Designing a helical minibinder against a DUF2690 domain-containing protein

A protein surface that mixes aromatic rings with acidic and basic side chains poses a chemical problem: a partner must cover its oily parts without stranding its charges away from water. The strands of this target, a DUF2690 domain-containing protein from an Actinomycetales bacterium, present such a surface.

The target sequence is: MKWLRRTLLAAATSVALVAGMAGMPAQAATYDGANPQGHKCGNGGGTPVTIYTEPLYGMKSGGGQIWLGTVKLNANKAANCRTVWAQVQLNSGAPIITDGWTGWVHRAGGGSFGEATEDMSHRSGNYYWSDMLNDKDEIANAFLFVRYMYNGRVYEARVATEWW

The starting binder, 63 residues long, is: MTLEEKDEELEEMLSDVGDLMILASKINRKNGSKEIKRLRSDLYRIYMAIVKMLDEVAEEMKQ

Co-folded model of the target and the binder:
Amino acid sequence: MKWLRRTLLAAATSVALVAGMAGMPAQAATYDGANPQGHKCGNGGGTPVTIYTEPLYGMKSGGGQIWLGTVKLNANKAANCRTVWAQVQLNSGAPIITDGWTGWVHRAGGGSFGEATEDMSHRSGNYYWSDMLNDKDEIANAFLFVRYMYNGRVYEARVATEWW
Amino acid sequence: MTLEEKDEELEEMLSDVGDLMILASKINRKNGSKEIKRLRSDLYRIYMAIVKMLDEVAEEMKQ
């Protein structure tokens, strides 16, 4: 599938350029890109809370389902923070394709700040988390995409949380 | 185009955009420029738009 990536990248780039020119705000918000671990507007102060939790299942070889991972949308609800970040736990026993997954927190845009995402740039064991986004007067959700092996073939699974 | 053909084409597009999202995330962790972060946002929009189209096709197939 490597050669298809080149073709799609060119097409995706063209579409993105047209879509991106149509009213995308270019604002950076306070705490965007900051690590929530130990941060006063992450999990180290304020009012940290998990807003939504979404498990992700795939098909299990031999029948039934297998838990692939879980994505959470976390927030700090303190008035001076209003941040969000995503957290992912992967099932280390699941047949997940090496480097074949991604997750992120997504701020929709159209409020006080522009659209933004942060991916799973931090890790501890099978737990991953994103940097924060400011979500004051905005809506956000979290997303998890996983490729895994089922009956000798690669399959994809995905889940998104509700919007906060 | 039949619903089955549309579904197959959209699934292929979704898989290919998924490849780009994974690659962009890897590049961002190594070299997180403003341009790569913008690209990630655009890829997410495209991915979710295709998911919506697949959901619509699935609803039509139930009829």
């Amino acid at each position: 599938m490597k050669w298809l990536r080149r073709t799609l990248l060119a097409a995706a780039t063209s579409v993105a350029l047209v879509a991106g020119m149509a009213g995308m705000p270019a604002q950076a918000a306070t705490y965007d890109g900051a690590n929530p671990q130990g941060h006063k507007c992450g999990n180290g102060g304020g009012t940290p809370v998990t807003i939504y939790t979404e498990p992700l299942y795939g098909m299990k070889s031999g029948g039934g389902q297998i838990w692939l991972g879980t994505v959470k949308l976390n927030a700090n609800k303190a008035a001076n923070c209003r941040t969000v970040w995503a957290q992912v736990q992967l099932n280390s026993g699941a047949p997940i394709i090496t480097d074949g997954w991604t997750g992120w927190v997504h701020r929709a845009g159209g409020g006080s700040f522009g659209e933004a995402t942060e991916d799973m740039s931090h890790r501890s064991g099978n737990y991953y988390w994103s940097d924060m986004l400011n979500d004051k007067d905005e809506i956000a959700n979290a997303f998890l995409f996983v490729r895994y092996m089922y009956n000798g073939r690669v399959y994809e699974a995905r889940v998104a949380t509700e919007w906060w | 185009m039949t619903l089955e053909e549309k579904d197959e084409e959209l699934e292929e597009m979704l898989s290919d955009v998924g490849d780009l999202m994974i690659l962009a995330s890897k590049i961002n962790r190594k070299n997180g420029s403003k341009e790569i972060k913008r690209l990630r946002s655009d890829l997410y929009r495209i991915y979710m738009a295709i998911v919506k189209m697949l959901d619509e096709v699935a609803e039509e197939m139930k009829q």

All structures here are computed, and every effect on binding reflects a prediction model's assessment of the interface rather than a measurement. Each mutant is made from the best design so far, initially the starting binder, and compared with it.

What does Ser15→Asn do in the binder's first helix? It brings no appreciable predicted change. A small hydroxyl gives way to a larger amide, but neither version has a reliable placement on the target, so there are no contacts to compare.

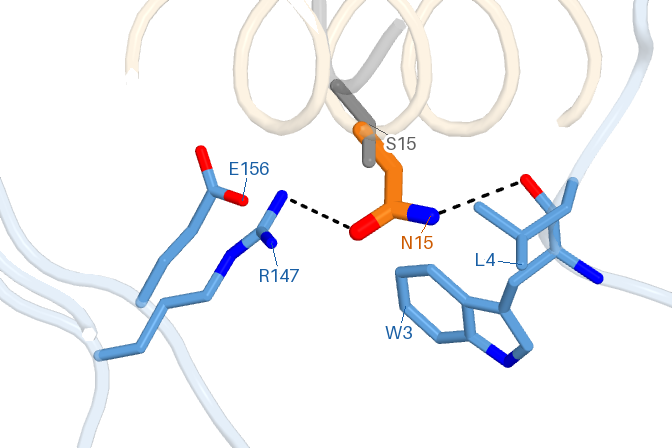
Ser15→Asn, with the old side chain in gray, the new one in orange, and target Trp3, Leu4, Arg147 and Glu156 in blue. Each close-up shows one of several predicted models, with close polar atoms joined by dashes; a bond that most other predictions lack is treated as absent in the text.

How does Lys26→Arg fare, farther along that helix? The score is about level. Arginine keeps the positive charge and offers more hydrogen bond donors, yet the binder's position remains uncertain.

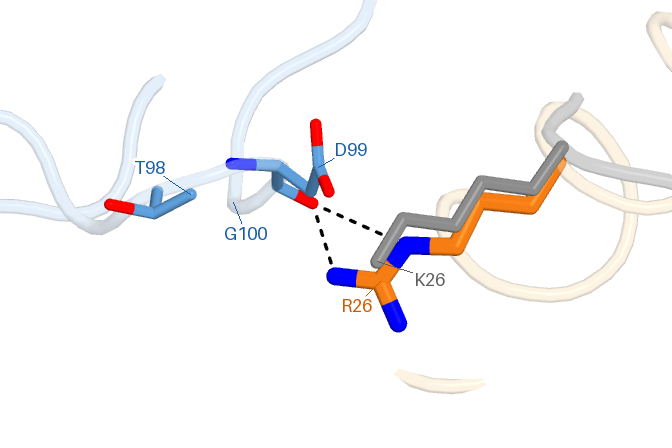
Lys26→Arg with target Thr98, Asp99 and Gly100.

What about Glu12→Asp + Asp19→Asn in the first helix + Asp42→Ser in the second? The result is a near tie. Shortening one acid and neutralizing two others reduces the negative charge without producing a dependable docking arrangement.

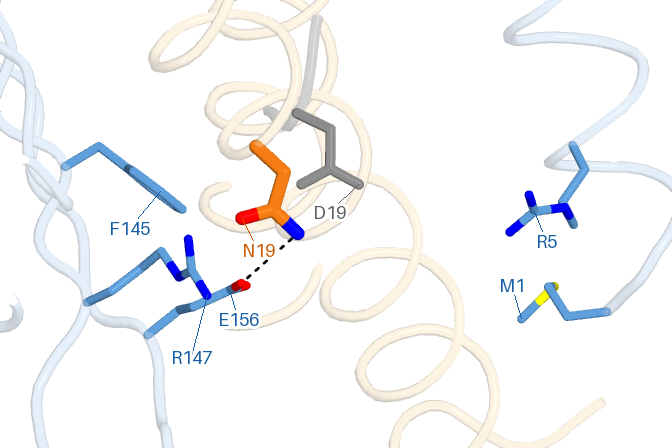
Asp19→Asn with target Phe145, Arg147 and Glu156.

What follows from Leu23→Tyr + Arg29→Glu + Leu54→Met? Predicted binding hardly moves. The first helix gets an aromatic ring and a charge reversal, the second a more flexible hydrophobic chain, and the interface stays undefined.

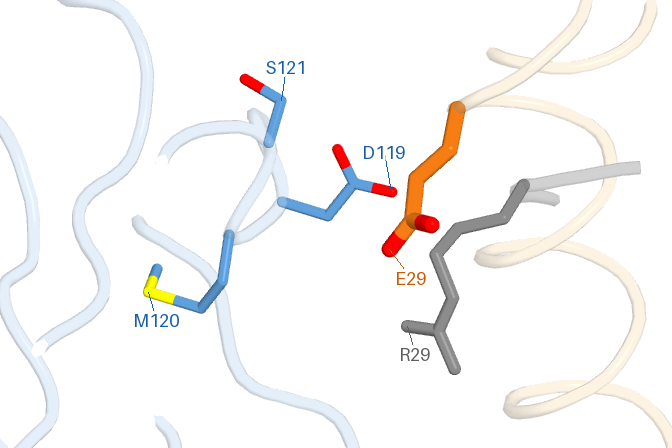
Arg29→Glu with target Asp119, Met120 and Ser121.

How does Asp16→Ile compare? It is neither superior nor inferior by the score. Trading an acid for a branched hydrocarbon in the first helix establishes no trustworthy contact.

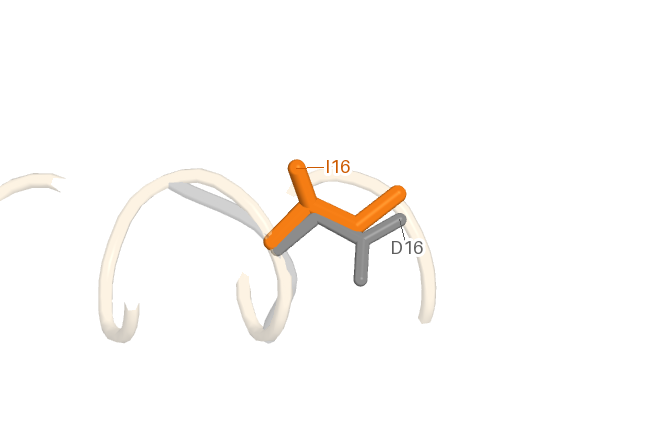
Asp16→Ile in overlaid binders, with no target residue close enough to draw.

And Leu23→Val? The prediction is essentially unchanged. This first-helix position stays hydrophobic but becomes smaller, and where the binder sits is still unresolved.

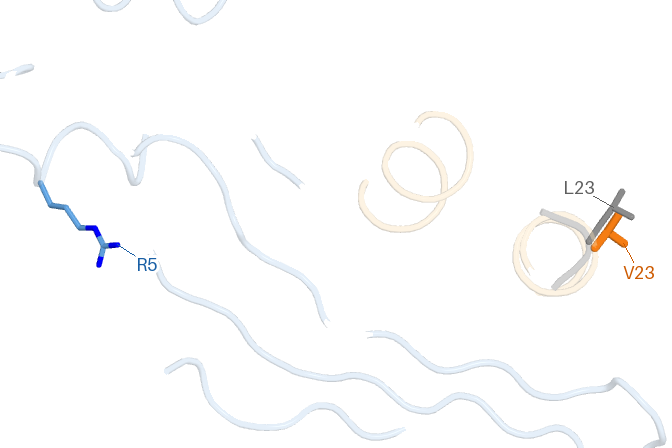
Leu23→Val with target Arg5.

What happens with Arg38→Met in the second helix? There is no clear predicted gain or loss. Methionine removes a charge while keeping a long side chain, but no definite partner emerges for it.

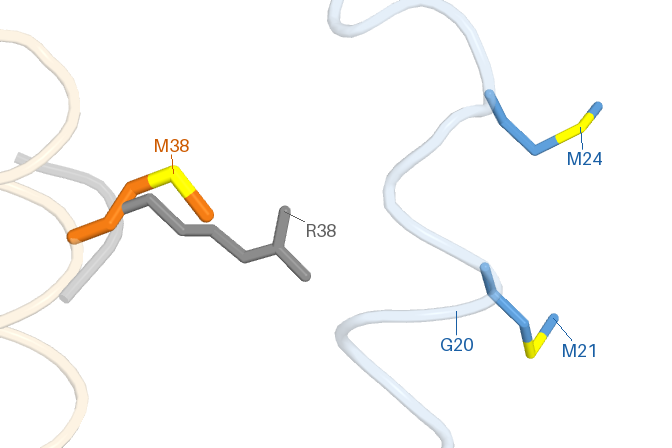
Arg38→Met with target Gly20, Met21 and Met24.

What does the charge reversal Lys26→Glu bring? It scores much like the start. An acid at this first-helix position settles the binder no more than lysine or arginine does.

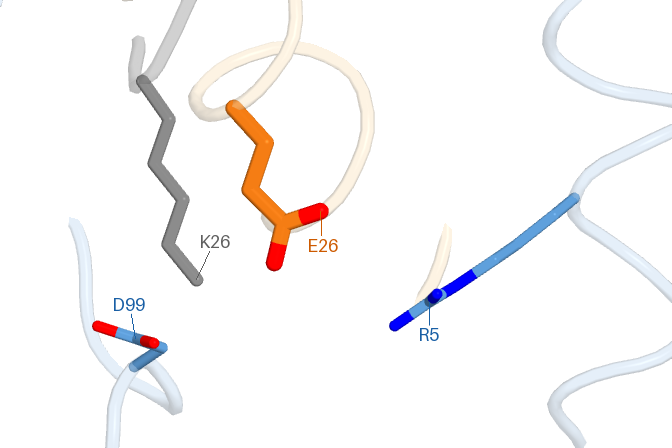
Lys26→Glu with target Arg5 and Asp99.

How about the opposite reversal, Glu12→Lys? It comes out about even. The new lysine in the first helix makes no consistent contact with the target.

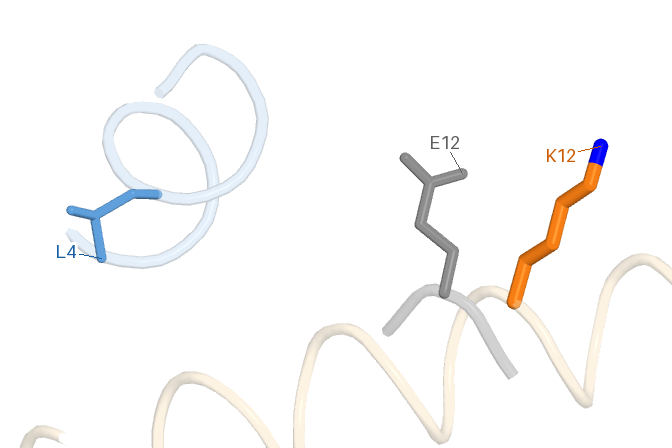
Glu12→Lys with target Leu4.

Where does Leu20→Tyr + Ile46→Val leave the design? Predicted binding stays roughly where it was. Adding bulk to the first helix while trimming the second yields no convincing placement.

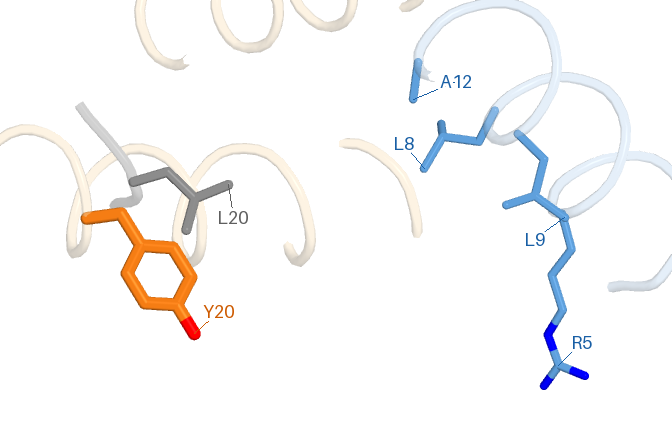
Leu20→Tyr with target Arg5, Leu8, Leu9 and Ala12.

What is the effect of Arg38→Lys? The swap is about neutral by the score. One basic residue replaces another in the second helix, and docking remains uncertain. The starting binder is still the best design so far.

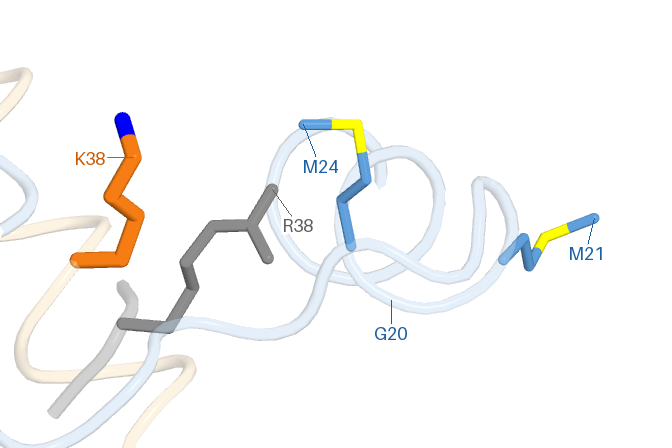
Arg38→Lys with target Gly20, Met21 and Met24.

What comes of the neighboring swaps Ser25→Val + Lys26→Asn? They give a predicted gain, and both are carried forward. The first helix now has a defined position: binder Val25 rests against target Thr102, while binder Asn26 lies against target Asp99, in a loop, and hydrogen-bonds to its backbone. Valine plausibly suits threonine's methyl group, and a short amide is a natural partner for exposed backbone. Because the swaps arrive together, neither can claim the gain alone.

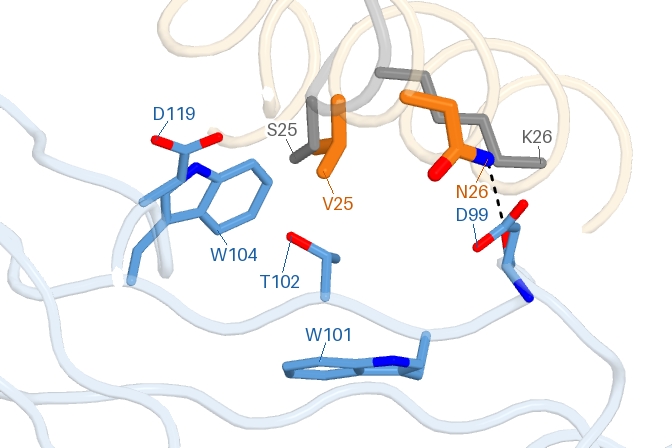
Ser25→Val + Lys26→Asn with target Asp99, Thr102, Trp104 and Asp119.

How does Arg40→Met fare in the second helix? This mutant is far superior by the score and becomes the best design so far. The arginine touched target Asp119 and formed a salt bridge with it. Methionine gives up that charge pairing but spans target Trp104, Thr117 and Asp119. A flexible, uncharged chain probably covers this patch well, without the cost of stripping water from a charge.

The binder also shifts. Its Met21 moves from target Phe145 to Phe143, its Val25 adds contacts with target Trp104 and Asp119, and its Asn26 loses the backbone hydrogen bond. The gain belongs to one swap, though it may work through this wider rearrangement.

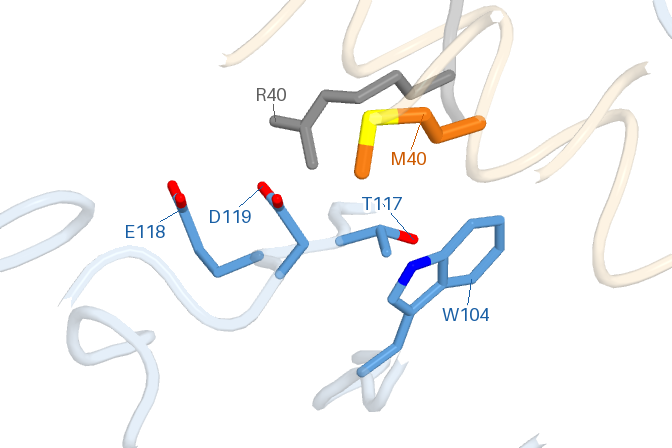
Arg40→Met with target Trp104, Thr117, Glu118 and Asp119.

What does Arg29→Met + Met40→Gln do? It causes a large predicted loss, so neither swap is kept. Binder Arg29 only grazed target Asp99 and Asp119, whereas binder Met40 covered the patch around target Trp104. After both swaps, the binder can no longer be placed reliably. Glutamine is close to methionine in size but polar, making it the likelier cause, although the change at position 29 could contribute.

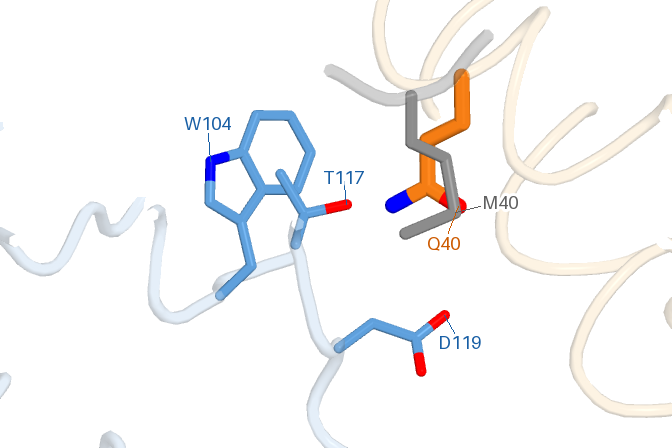
Met40→Gln with target Trp104, Thr117 and Asp119.

How does Asp19→Ser + Val25→Ser + Tyr47→Glu turn out? A predicted gain makes this the best design so far, with all three swaps retained. In the first helix, position 19 trades a salt bridge to target Arg147 for a hydrogen bond. Position 25 returns to serine, which hydrogen-bonds to target Thr102 and Trp104 where valine simply leaned on them, and still touches target Asp119. In the second helix, Tyr47 lay against target Phe143, Phe145 and Arg158 and hydrogen-bonded to target Glu156. Glutamate keeps the Phe143 contact and forms a salt bridge with Arg158.

The binder shifts again, bringing its Leu14 against target Arg158, its Ser15 into a hydrogen bond with target Glu156, and its Arg29 against target Ser121. Binder Asp16 loses its salt bridge to target Arg5, and binder Met48 leaves target Phe143. Better matching of polar partners may explain the gain, but the individual contributions cannot be separated.

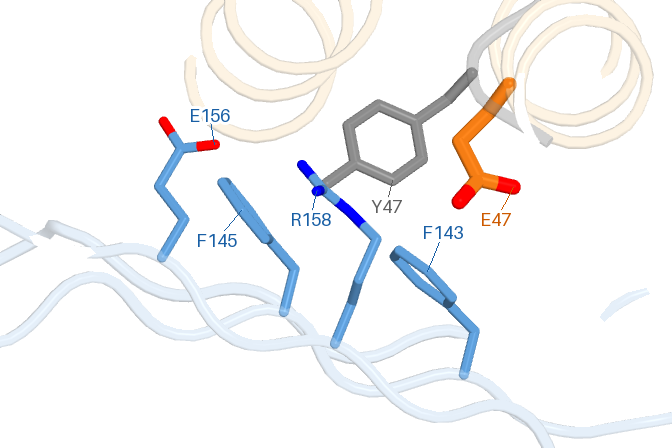
Tyr47→Glu with target Phe143, Phe145, Glu156 and Arg158.

What happens with Ser25→His + Met40→Tyr? The mutant is far inferior by the score and is set aside. Histidine touches target Thr102 and Met120 but lacks serine's hydrogen bonds to target Thr102 and Trp104. Tyrosine stays against target Thr117 and Asp119 but loses Trp104. Both new side chains hydrogen-bond to Asp119 instead.

As the binder repositions, its Ile22 moves from target Thr102 to Arg147, its Arg29 switches salt bridges from target Asp119 to Asp99, and its Asn26 regains the bond to that loop's backbone. The two rings may be too bulky to sit together at target Trp104, and the new polar contacts apparently do not compensate.

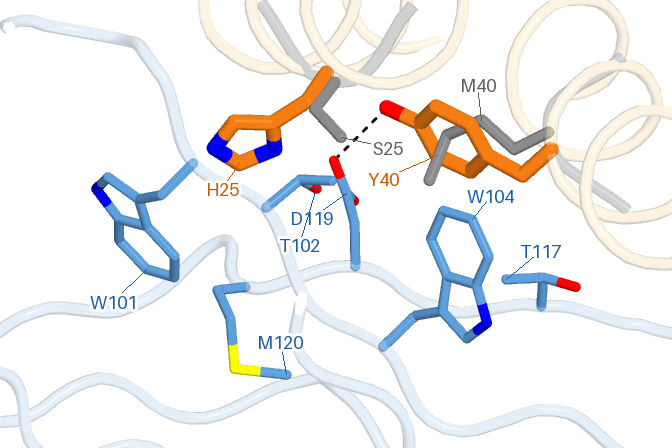
Ser25→His + Met40→Tyr in overlaid binders, with target Thr102, Trp104, Thr117, Asp119 and Met120.

What about Leu14→Glu + Asp16→Tyr + Lys37→Arg? The outcome is a predicted loss, and none is kept. In the first helix, Glu14 preserves leucine's contact with target Arg158 and adds a salt bridge, but sits near the like charge of target Glu156. Binder Tyr16, like the aspartate it replaces, has no lasting target contact. In the second helix, Lys37 formed a salt bridge with target Glu118, whereas arginine only brushes target Thr117 and Glu118. Elsewhere, binder Leu43 reaches target Trp104, and binder Met48 moves from target Trp163 to Phe143. Charge repulsion and the lost lysine pairing are both plausible causes.

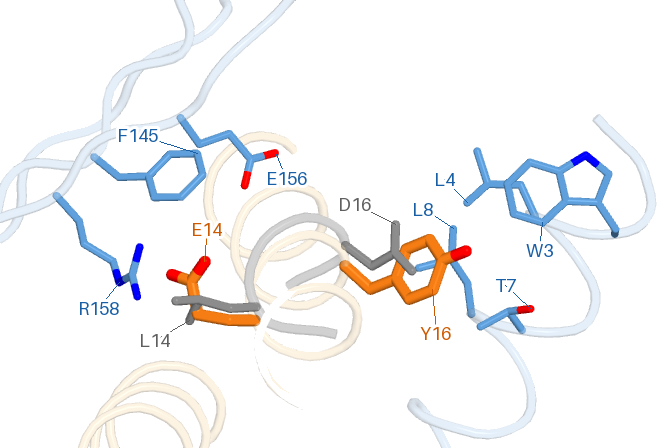
Leu14→Glu + Asp16→Tyr with target residues including Phe145, Glu156 and Arg158.

How does Leu14→Glu + Met21→Ser compare, with both swaps in the first helix? The predicted loss is large, and the mutant is dropped. Binder Leu14 rested on target Arg158, and binder Met21 on target Trp104 and Phe143; now no dependable interface remains. Serine is probably too short and polar to cover those rings. The smaller loss in the other Glu14 mutant points toward Met21→Ser as the main cause, though that swap is never tested alone.

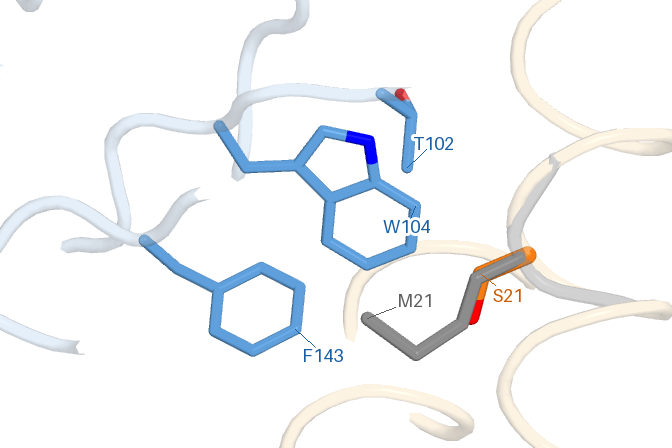
Met21→Ser overlaid on the earlier design, with target Thr102, Trp104 and Phe143.

The best design overall is the one produced by Asp19→Ser + Val25→Ser + Tyr47→Glu. It is far superior to the start by the score and has a confidently predicted interface. Since position 25 is serine again, its net changes are Asp19→Ser + Lys26→Asn + Arg40→Met + Tyr47→Glu.

Its sequence is: MTLEEKDEELEEMLSDVGSLMILASNINRKNGSKEIKRLMSDLYRIEMAIVKMLDEVAEEMKQ

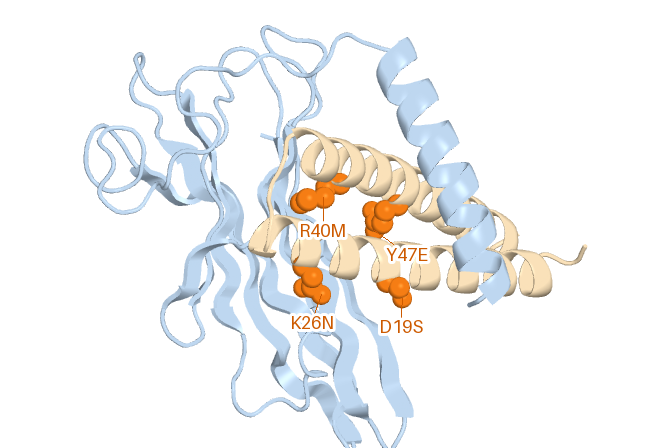
The whole final complex, with the target pale blue, the binder pale orange and side chains that differ from the start as orange spheres.

What, then, does this target want from a binder? The predictions favor hydrophobic cover for target Trp104 and Phe143, supplied by the binder's flexible Met21 and Met40 and its aromatic Tyr44. Met40 has the firmest support, from a single swap. Binder Ile22 extends the cover to target Thr102 and Phe145, and binder Met48 to target Trp163, although positions 22, 44 and 48 are never varied.

Around that center, the predictions favor small hydrogen-bonding residues and complementary charges. Binder Ser25 meets target Thr102 and Trp104, while binder Ser15 and Ser19 meet target Glu156 and Arg147. Binder Arg29, Lys37, Arg45 and Glu47 pair with target Asp119, Glu118, Glu115 and Arg158, respectively. Judging from combined swaps, the predictions advise against a small polar residue at binder position 21, glutamine at 40, bulky rings at both 25 and 40, and an acid at 14 beside target Glu156.